# Designing a minibinder against an epimerase/dehydratase domain protein

Our target was an NAD-dependent epimerase/dehydratase domain-containing protein, possibly just one domain of it.

Target sequence: MKNKFREKICFEYLKNCNFDKKLENFYKKKTILITGGAGAIGSNLAISLSKLVGKRGRIIVLDNLSAIRDEEPWNLPSLENMIFVKGDIRNDEDLKRVFKERPEIIFHLAAFLQIKIQ

Starting binder, 64 residues: MRLRERRLPELPPDNVEVYAVDGEDSRRDVAPVRRLARAKSRQGRRGAIYVLSPEAARRLAASL

Predicted starting complex, target first:
Amino acid sequence: MKNKFREKICFEYLKNCNFDKKLENFYKKKTILITGGAGAIGSNLAISLSKLVGKRGRIIVLDNLSAIRDEEPWNLPSLENMIFVKGDIRNDEDLKRVFKERPEIIFHLAAFLQIKIQ
Amino acid sequence: MRLRERRLPELPPDNVEVYAVDGEDSRRDVAPVRRLARAKSRQGRRGAIYVLSPEAARRLAASL
Repeated sequence: MKNKFREKICFEYLKNCNFDKKLENFYKKKTILITGGAGAIGSNLAISLSKLVGKRGRIIVLDNLSAIRDEEPWNLPSLENMIFVKGDIRNDEDLKRVFKERPEIIFHLAAFLQIKIQ
Repeated sequence: MRLRERRLPELPPDNVEVYAVDGEDSRRDVAPVRRLARAKSRQGRRGAIYVLSPEAARRLAASL
């Protein structure tokens, strides 16, 4: 089940976004891969980028869901331009799956250990 | 606090650039990044990989 509170916040954020025109032009129609994007931090980035790439762009989120104890990426809204792939970048088949989409920009999210230390 | 971009050593072929975007993070596992860079390079198109610390990811999302 999706987290209705987070999804409501996501819709309100997207509704009120006013991105810089240069930023929109740069990302428009791009295909972007985000590894680790199903967590709290990564999902925020994925949602913002989904608006920037627009309907003709695509966001691919690759995550093994080890940081969330669920079989579904509940932090991510259901968007037509967003694809979730449950997998691990250390697995060649998972890499083949996401690179079939021919991503142009890749955001790799490092481990969250720095947050715990701080 | 300003995000810092630091180009990582030439891990991939010349059609892929890899950047670390963080404040201070010396414990990054580079093996996953090498795999991503190789996979991206095989596409033959130019591209960039941004390795984001949690702080960098949070600030990037907020800045969009």

The site centred on an exposed target strand, I105 to L109, which paired with the binder's third strand. On one side, the binder's first helix covered target I89, L95 and F99. On the other, its second helix and tail lay along target I41 to L52.

Every structure and verdict here came from computed predictions, with no affinity measured. A script mutated the parent sequence, meaning the best binder so far, and a candidate replaced it only by ranking better. Mutations always refer to the binder.

## The paired strand and its neighbours

We began with I49D/Y50I. Binder I49 rested on target I106, while Y50 lay against target I105 and F107 and made backbone hydrogen bonds across the strand pair. The candidate ranked far worse and could not be reliably placed. A charge and a smaller side chain probably suited this greasy strand poorly.

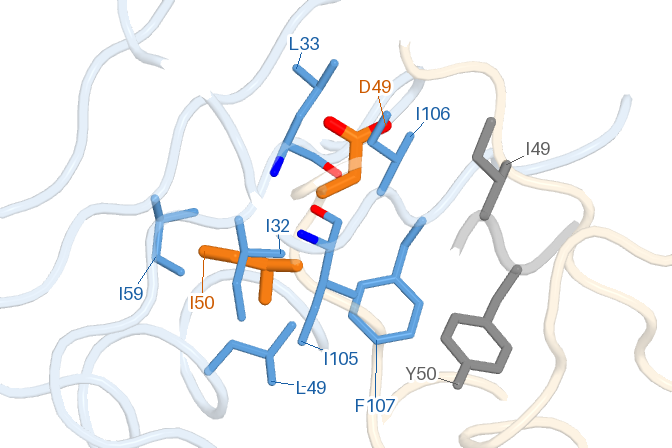
I49D/Y50I laid onto the earlier pose near target I105, I106 and F107, with old side chains gray, new ones orange and target residues blue. Throughout, dashed lines are the polar contacts of just the one model drawn; the description keeps to bonds found in a majority of the models.

R45W/Y50K changed the same tyrosine, along with an arginine that formed a salt bridge to target E104 and sat near target R102. It was far inferior by the score, with an uncertain pose. Losing the bridge or putting lysine among hydrophobic residues could each have contributed.

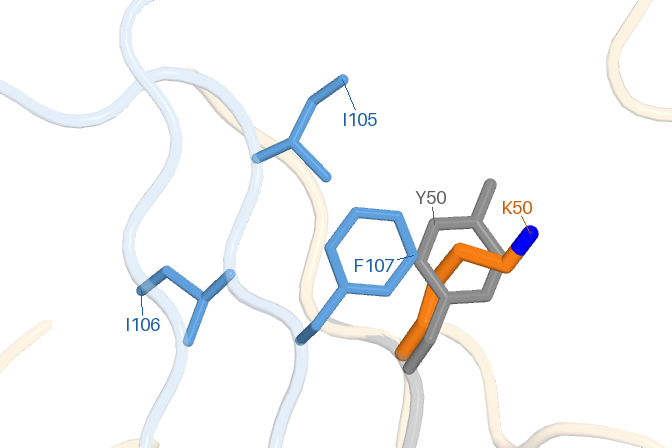
Y50K beside target I105, I106 and F107.

In R27V/L36V, R27 had no lasting target contact, whereas L36 nestled among target T35, I89, F99 and H108. The pair was predicted to weaken binding greatly, and no dependable pose emerged. Valine may have been too short for that hollow.

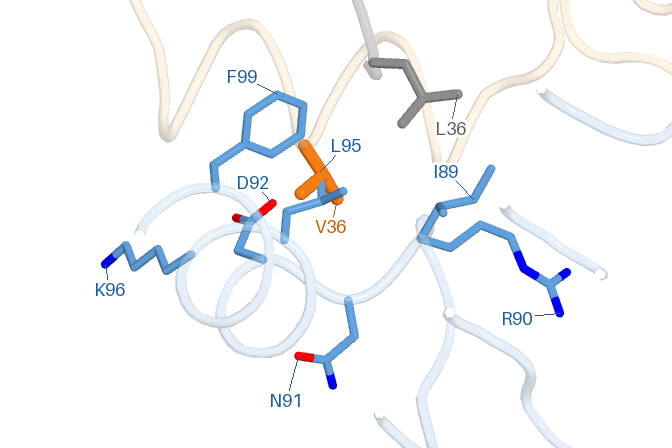
L36V laid onto the earlier pose near target I89, L95 and F99.

Next came D25N/G47Y/Y50M/A61M. Binder D25 was free of the target, G47 grazed target E104, Y50 held the strand, and A61 met target N44 and L45. This ranked much worse. M50 kept the backbone bonds and target F107 but lost target I105, Y47 made only glancing contacts, and M61 kept its partners. The binder shifted, gaining contacts elsewhere while R35 lost its bonds to target I89 and R90. The added bulk perhaps displaced it.

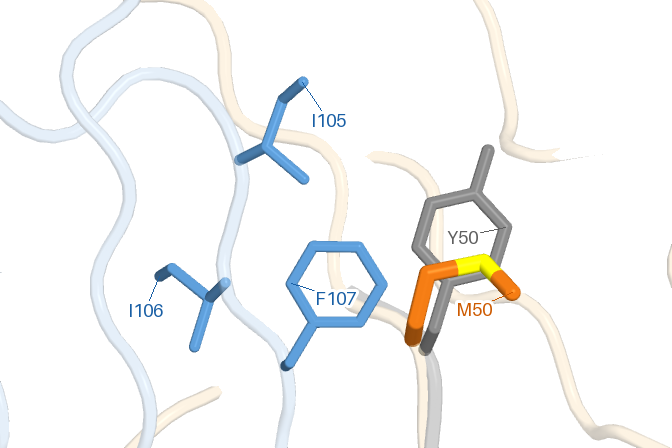
Y50M alongside target I105, I106 and F107.

## The helices and the strand between them

D25E/R35Q/K40R/A57P reached both helices. Binder R35 bonded to the backbone of target I89 and R90 and formed a salt bridge with target D92. K40 lay over target F99, E104 and I106, A57 touched target L109, and D25 had no partner. The set was predicted to be strongly deleterious, leaving the pose unresolved. Glutamine cannot form a salt bridge, and proline can strain a helix, so there were several suspects.

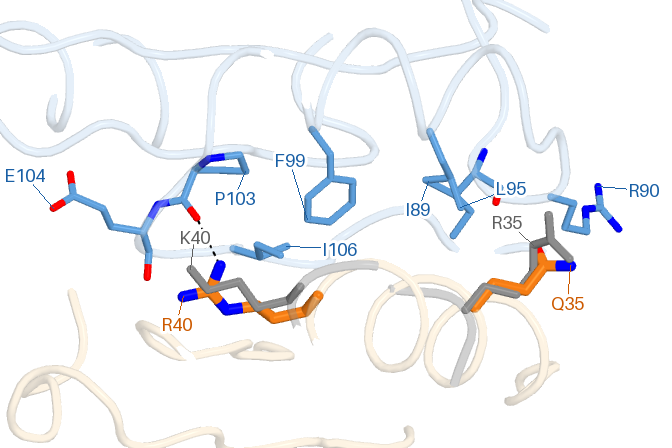
R35Q and K40R with target I89, R90, F99 and E104.

I49E/V51Q replaced the binder's isoleucine on target I106 and a valine that brushed target H108. It was expected to hurt badly, and placement was unreliable. As with I49D, an acid had replaced a hydrophobic contact, a plausible cause, though neither was tested alone.

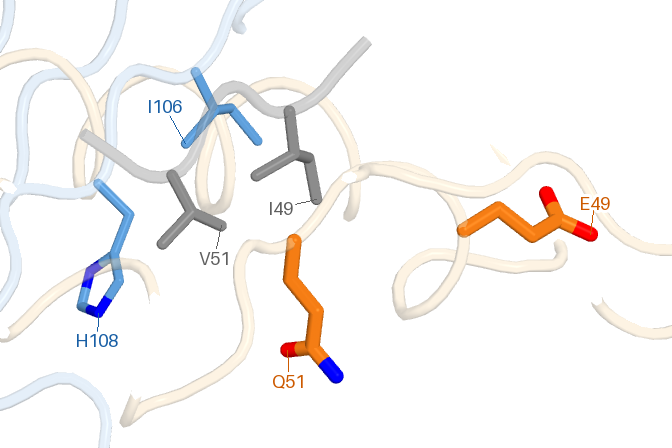
I49E/V51Q superimposed on the earlier pose at target I106 and H108.

D25N/R35L/G47D/A61G altered the binder's unengaged D25, its bridging R35, the glycine near target E104 and the alanine against target N44 and L45. The candidate ranked far below the parent sequence, with no trustworthy pose. Leucine could not reproduce arginine's polar bonds, aspartate might repel target E104, and glycine tends to loosen helices.

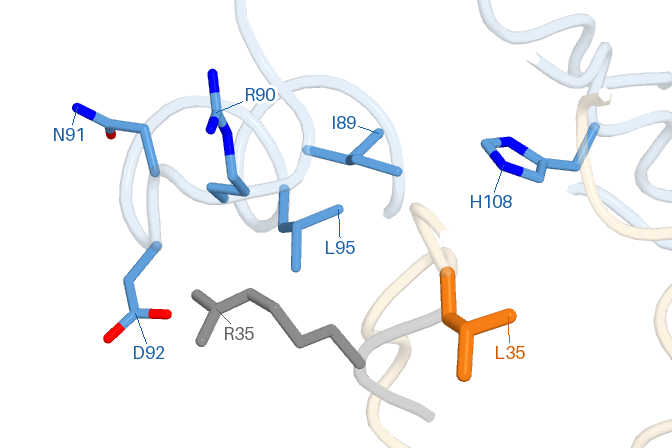
R35L laid onto the earlier pose near target I89, R90 and D92.

With R35F/K40R/P54D/R58N, the first helix's two basic contacts changed again, as did P54, which skimmed target I41, and R58, which leaned on it. Binding was predicted to weaken sharply, and the arrangement was uncertain. Losing R35's bonds was again a possible explanation.

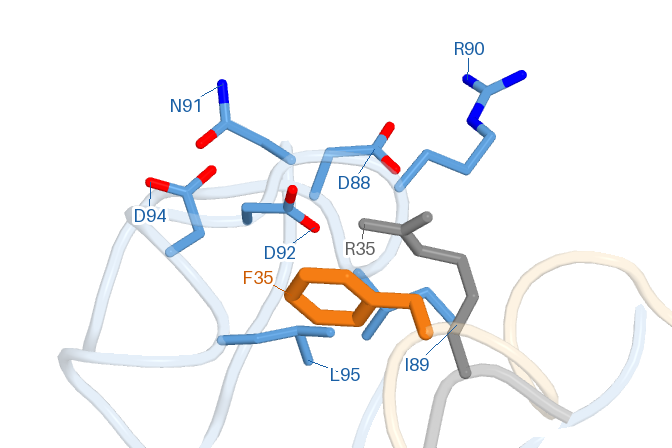
R35F placed on the earlier pose by target I89, R90, D92 and L95.

Then came P32A/L52K/A57E/A61L. Binder P32 touched target I89, and binder L52 contacted target F107 while its backbone bonded to target H108 and A110. The two alanines faced target L109 and the N44/L45 pair, respectively. The result was greatly inferior by the score, without a credible pose. Two new charges on a hydrophobic surface were likely costly.

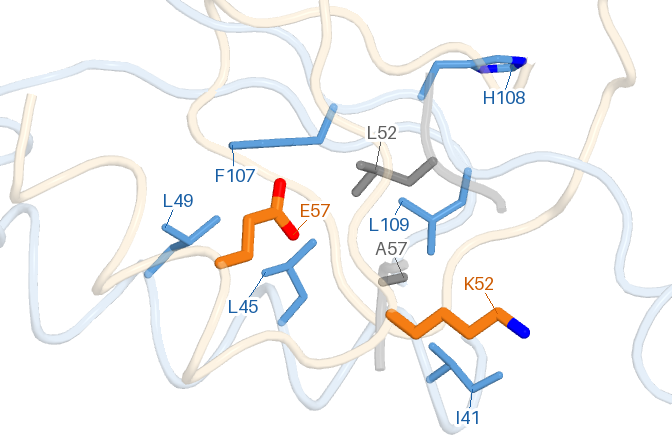
L52K and A57E laid onto the earlier pose near target L45, F107 and L109.

## The loops and the strand's entrance

R28E/A48R changed a loop arginine with no steady contact and an alanine whose backbone bonded to target I106. It ranked better and became the parent sequence. E28 now touched target A110, and R48 preserved the backbone bond. Binder Q43 gained a hydrogen bond to the backbone of target F99, while L64 lost target F19. The new contacts may have helped, but neither mutation could be credited alone.

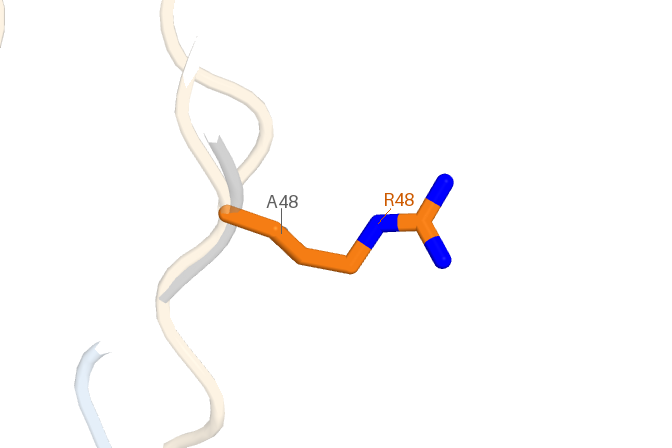
A48R, with no target residue close enough to be drawn.

On that background, K40R/I49F enlarged the lysine over target F99, E104 and I106 and the isoleucine on target I106. This was predicted to be highly deleterious, and the pose became doubtful. Both mutations kept their chemical class, suggesting a problem of size or shape.

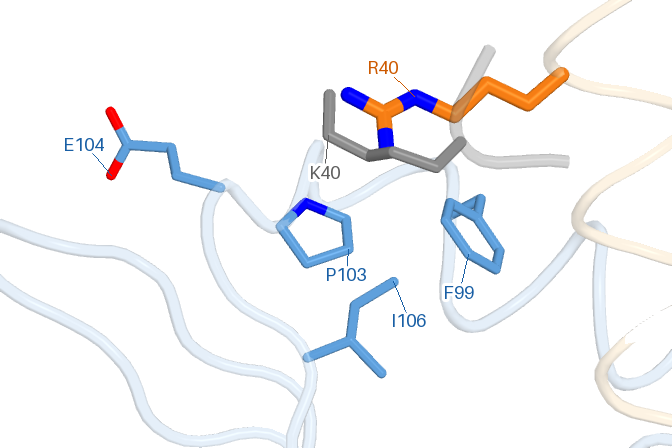
K40R laid onto the earlier pose near target F99, P103, E104 and I106.

## The first helix and the tail

R35E/L36F/P54S/L64K changed the binder's bridge to target D92, the leucine in the neighbouring hollow, and a proline just reaching target I41, A110 and F112. It also replaced the terminal leucine, which sat among target L23, S48, L49 and L52. It ranked far worse and had no convincing placement. Glutamate might repel target D92, phenylalanine might crowd the hollow, and lysine seemed ill suited to a leucine patch.

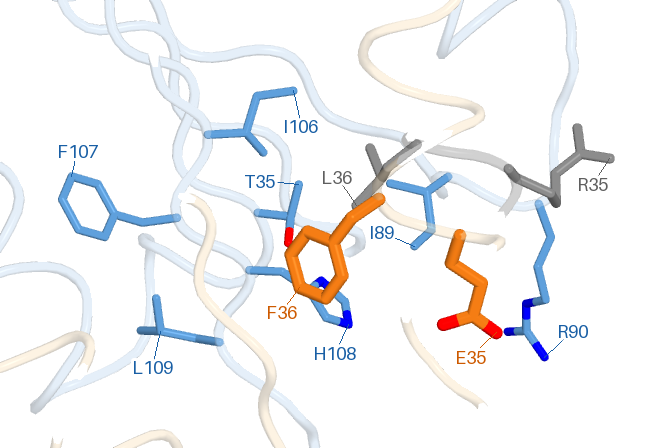
R35E and L36F on the earlier pose near target T35, I89, R90 and H108.

V33A/L64V trimmed that terminal leucine and a valine that grazed target H108. The candidate was inferior by the score. The binder moved, A33 had no lasting contact, and V64 kept target S48 and L52 but lost L23 and L49. Shorter reach probably mattered, despite new contacts from binder P32 and A61.

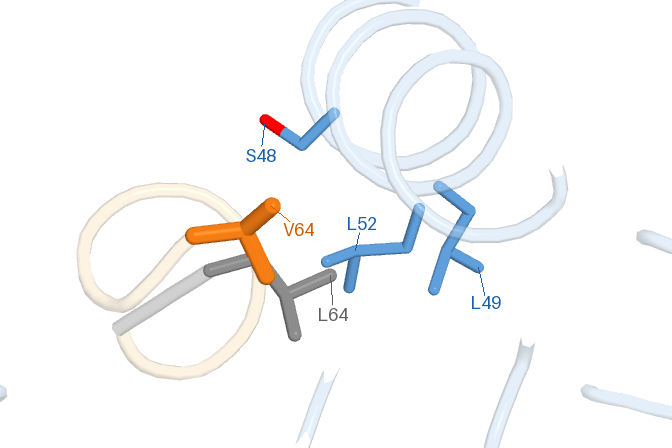
L64V near target S48, L49 and L52, with the old binder laid onto the new pose.

## The rim of the site

In P12S/K40A/G47S/P54E, binder P12 had no steady partner, K40 spanned target F99, E104 and I106, and G47 and P54 lightly touched target E104 and the I41 region, respectively. The set was predicted to strengthen binding and became the new parent sequence. A40 retained only target F99, S47 settled against target E104, and E54 against target I41. Binder Q43 moved its hydrogen bond to the backbone of target P103. A smaller residue 40 may have eased the fit, consistent with the poor K40R candidates, although its effect was never isolated.

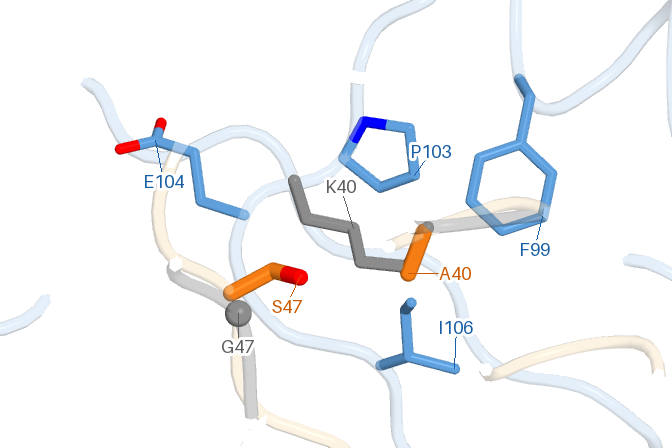
K40A and G47S beside target F99, P103, E104 and I106.

S26G/L36E/R45K/L60V followed. Binder S26 brushed target Q114, L36 filled its hollow, R45 contacted target R102 and E104, and L60 rested on target L45 and F107. This was expected to hurt. In a shifted pose, E36 sat near the like charge of target D92, K45 lost target R102, and V60 lost target F107. Binder R35 also lost its bonds to target I89 and R90. New hydrogen bonds from binder R27 and D29 apparently could not compensate.

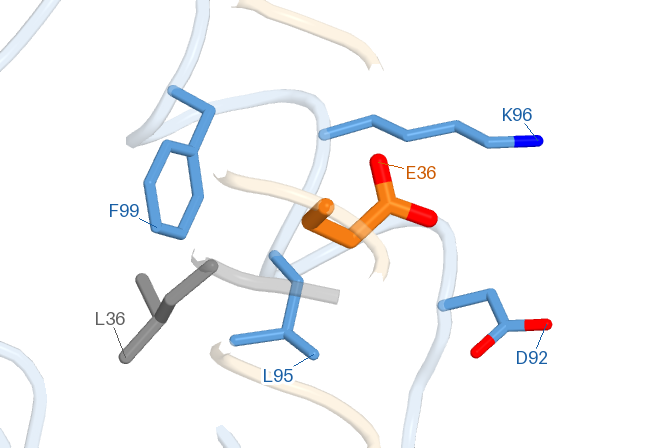
L36E near target D92, L95, K96 and F99, with the old binder laid onto the new pose.

P13Y/D29E changed a proline without a regular partner and an aspartate that just reached target F112. It was predicted to be neutral, so the parent sequence stayed. Neither new residue held a steady contact, which may explain the indifference, though binder Q43 gained a backbone bond to target R102.

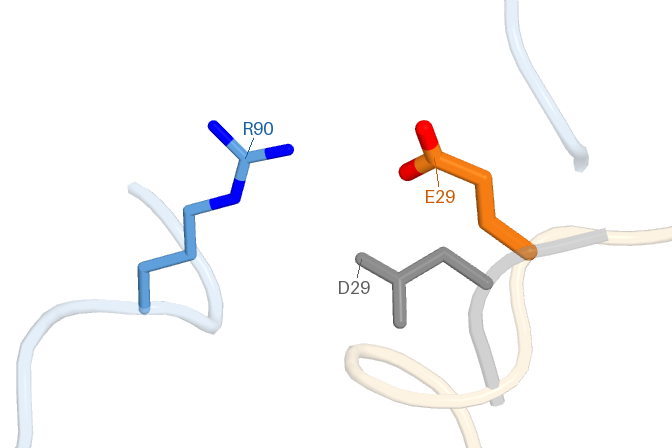
D29E with target R90.

## What the target favoured

The best design combined R28E/A48R with P12S/K40A/G47S/P54E. It ranked far better than the start, and its predicted interface was confident.

Final binder: MRLRERRLPELSPDNVEVYAVDGEDSREDVAPVRRLARAASRQGRRSRIYVLSEEAARRLAASL

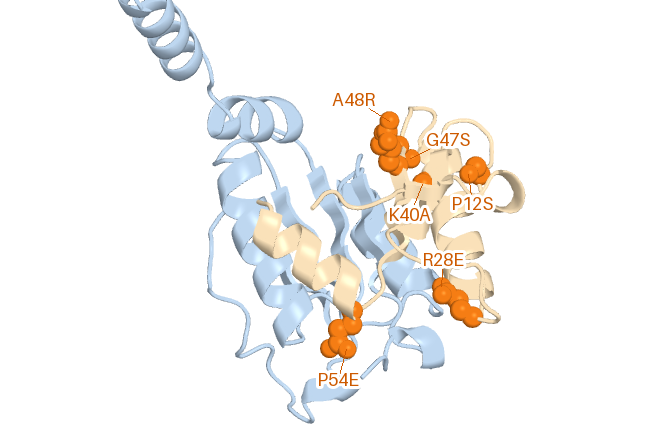
The final complex, target pale blue and binder pale orange, with side chains that differ from the start as orange spheres.

Because mutations always came in groups, lessons about single positions remained inferences. The predictions favoured backbone pairing from binder 48, 50 and 52, with hydrophobic I49, Y50 and L52 covering the target strand. On the first helix, they favoured arginine at 35 for target D92 and the nearby backbone, and leucine at 36 for the hollow. Small residues at binder 40 and 47 fitted near target F99 and E104, alongside hydrogen bonds from binder Q43 and R45. Across the strand, they favoured alanines at binder 57 and 61 and full-length leucines at 60 and 64.

They argued against charges at binder 36, 49, 50, 52 or 64, arginine at 40, replacing R35, and shortening the contact leucines. The mutations carried forward lay mostly around the edges and left the hydrophobic centre intact.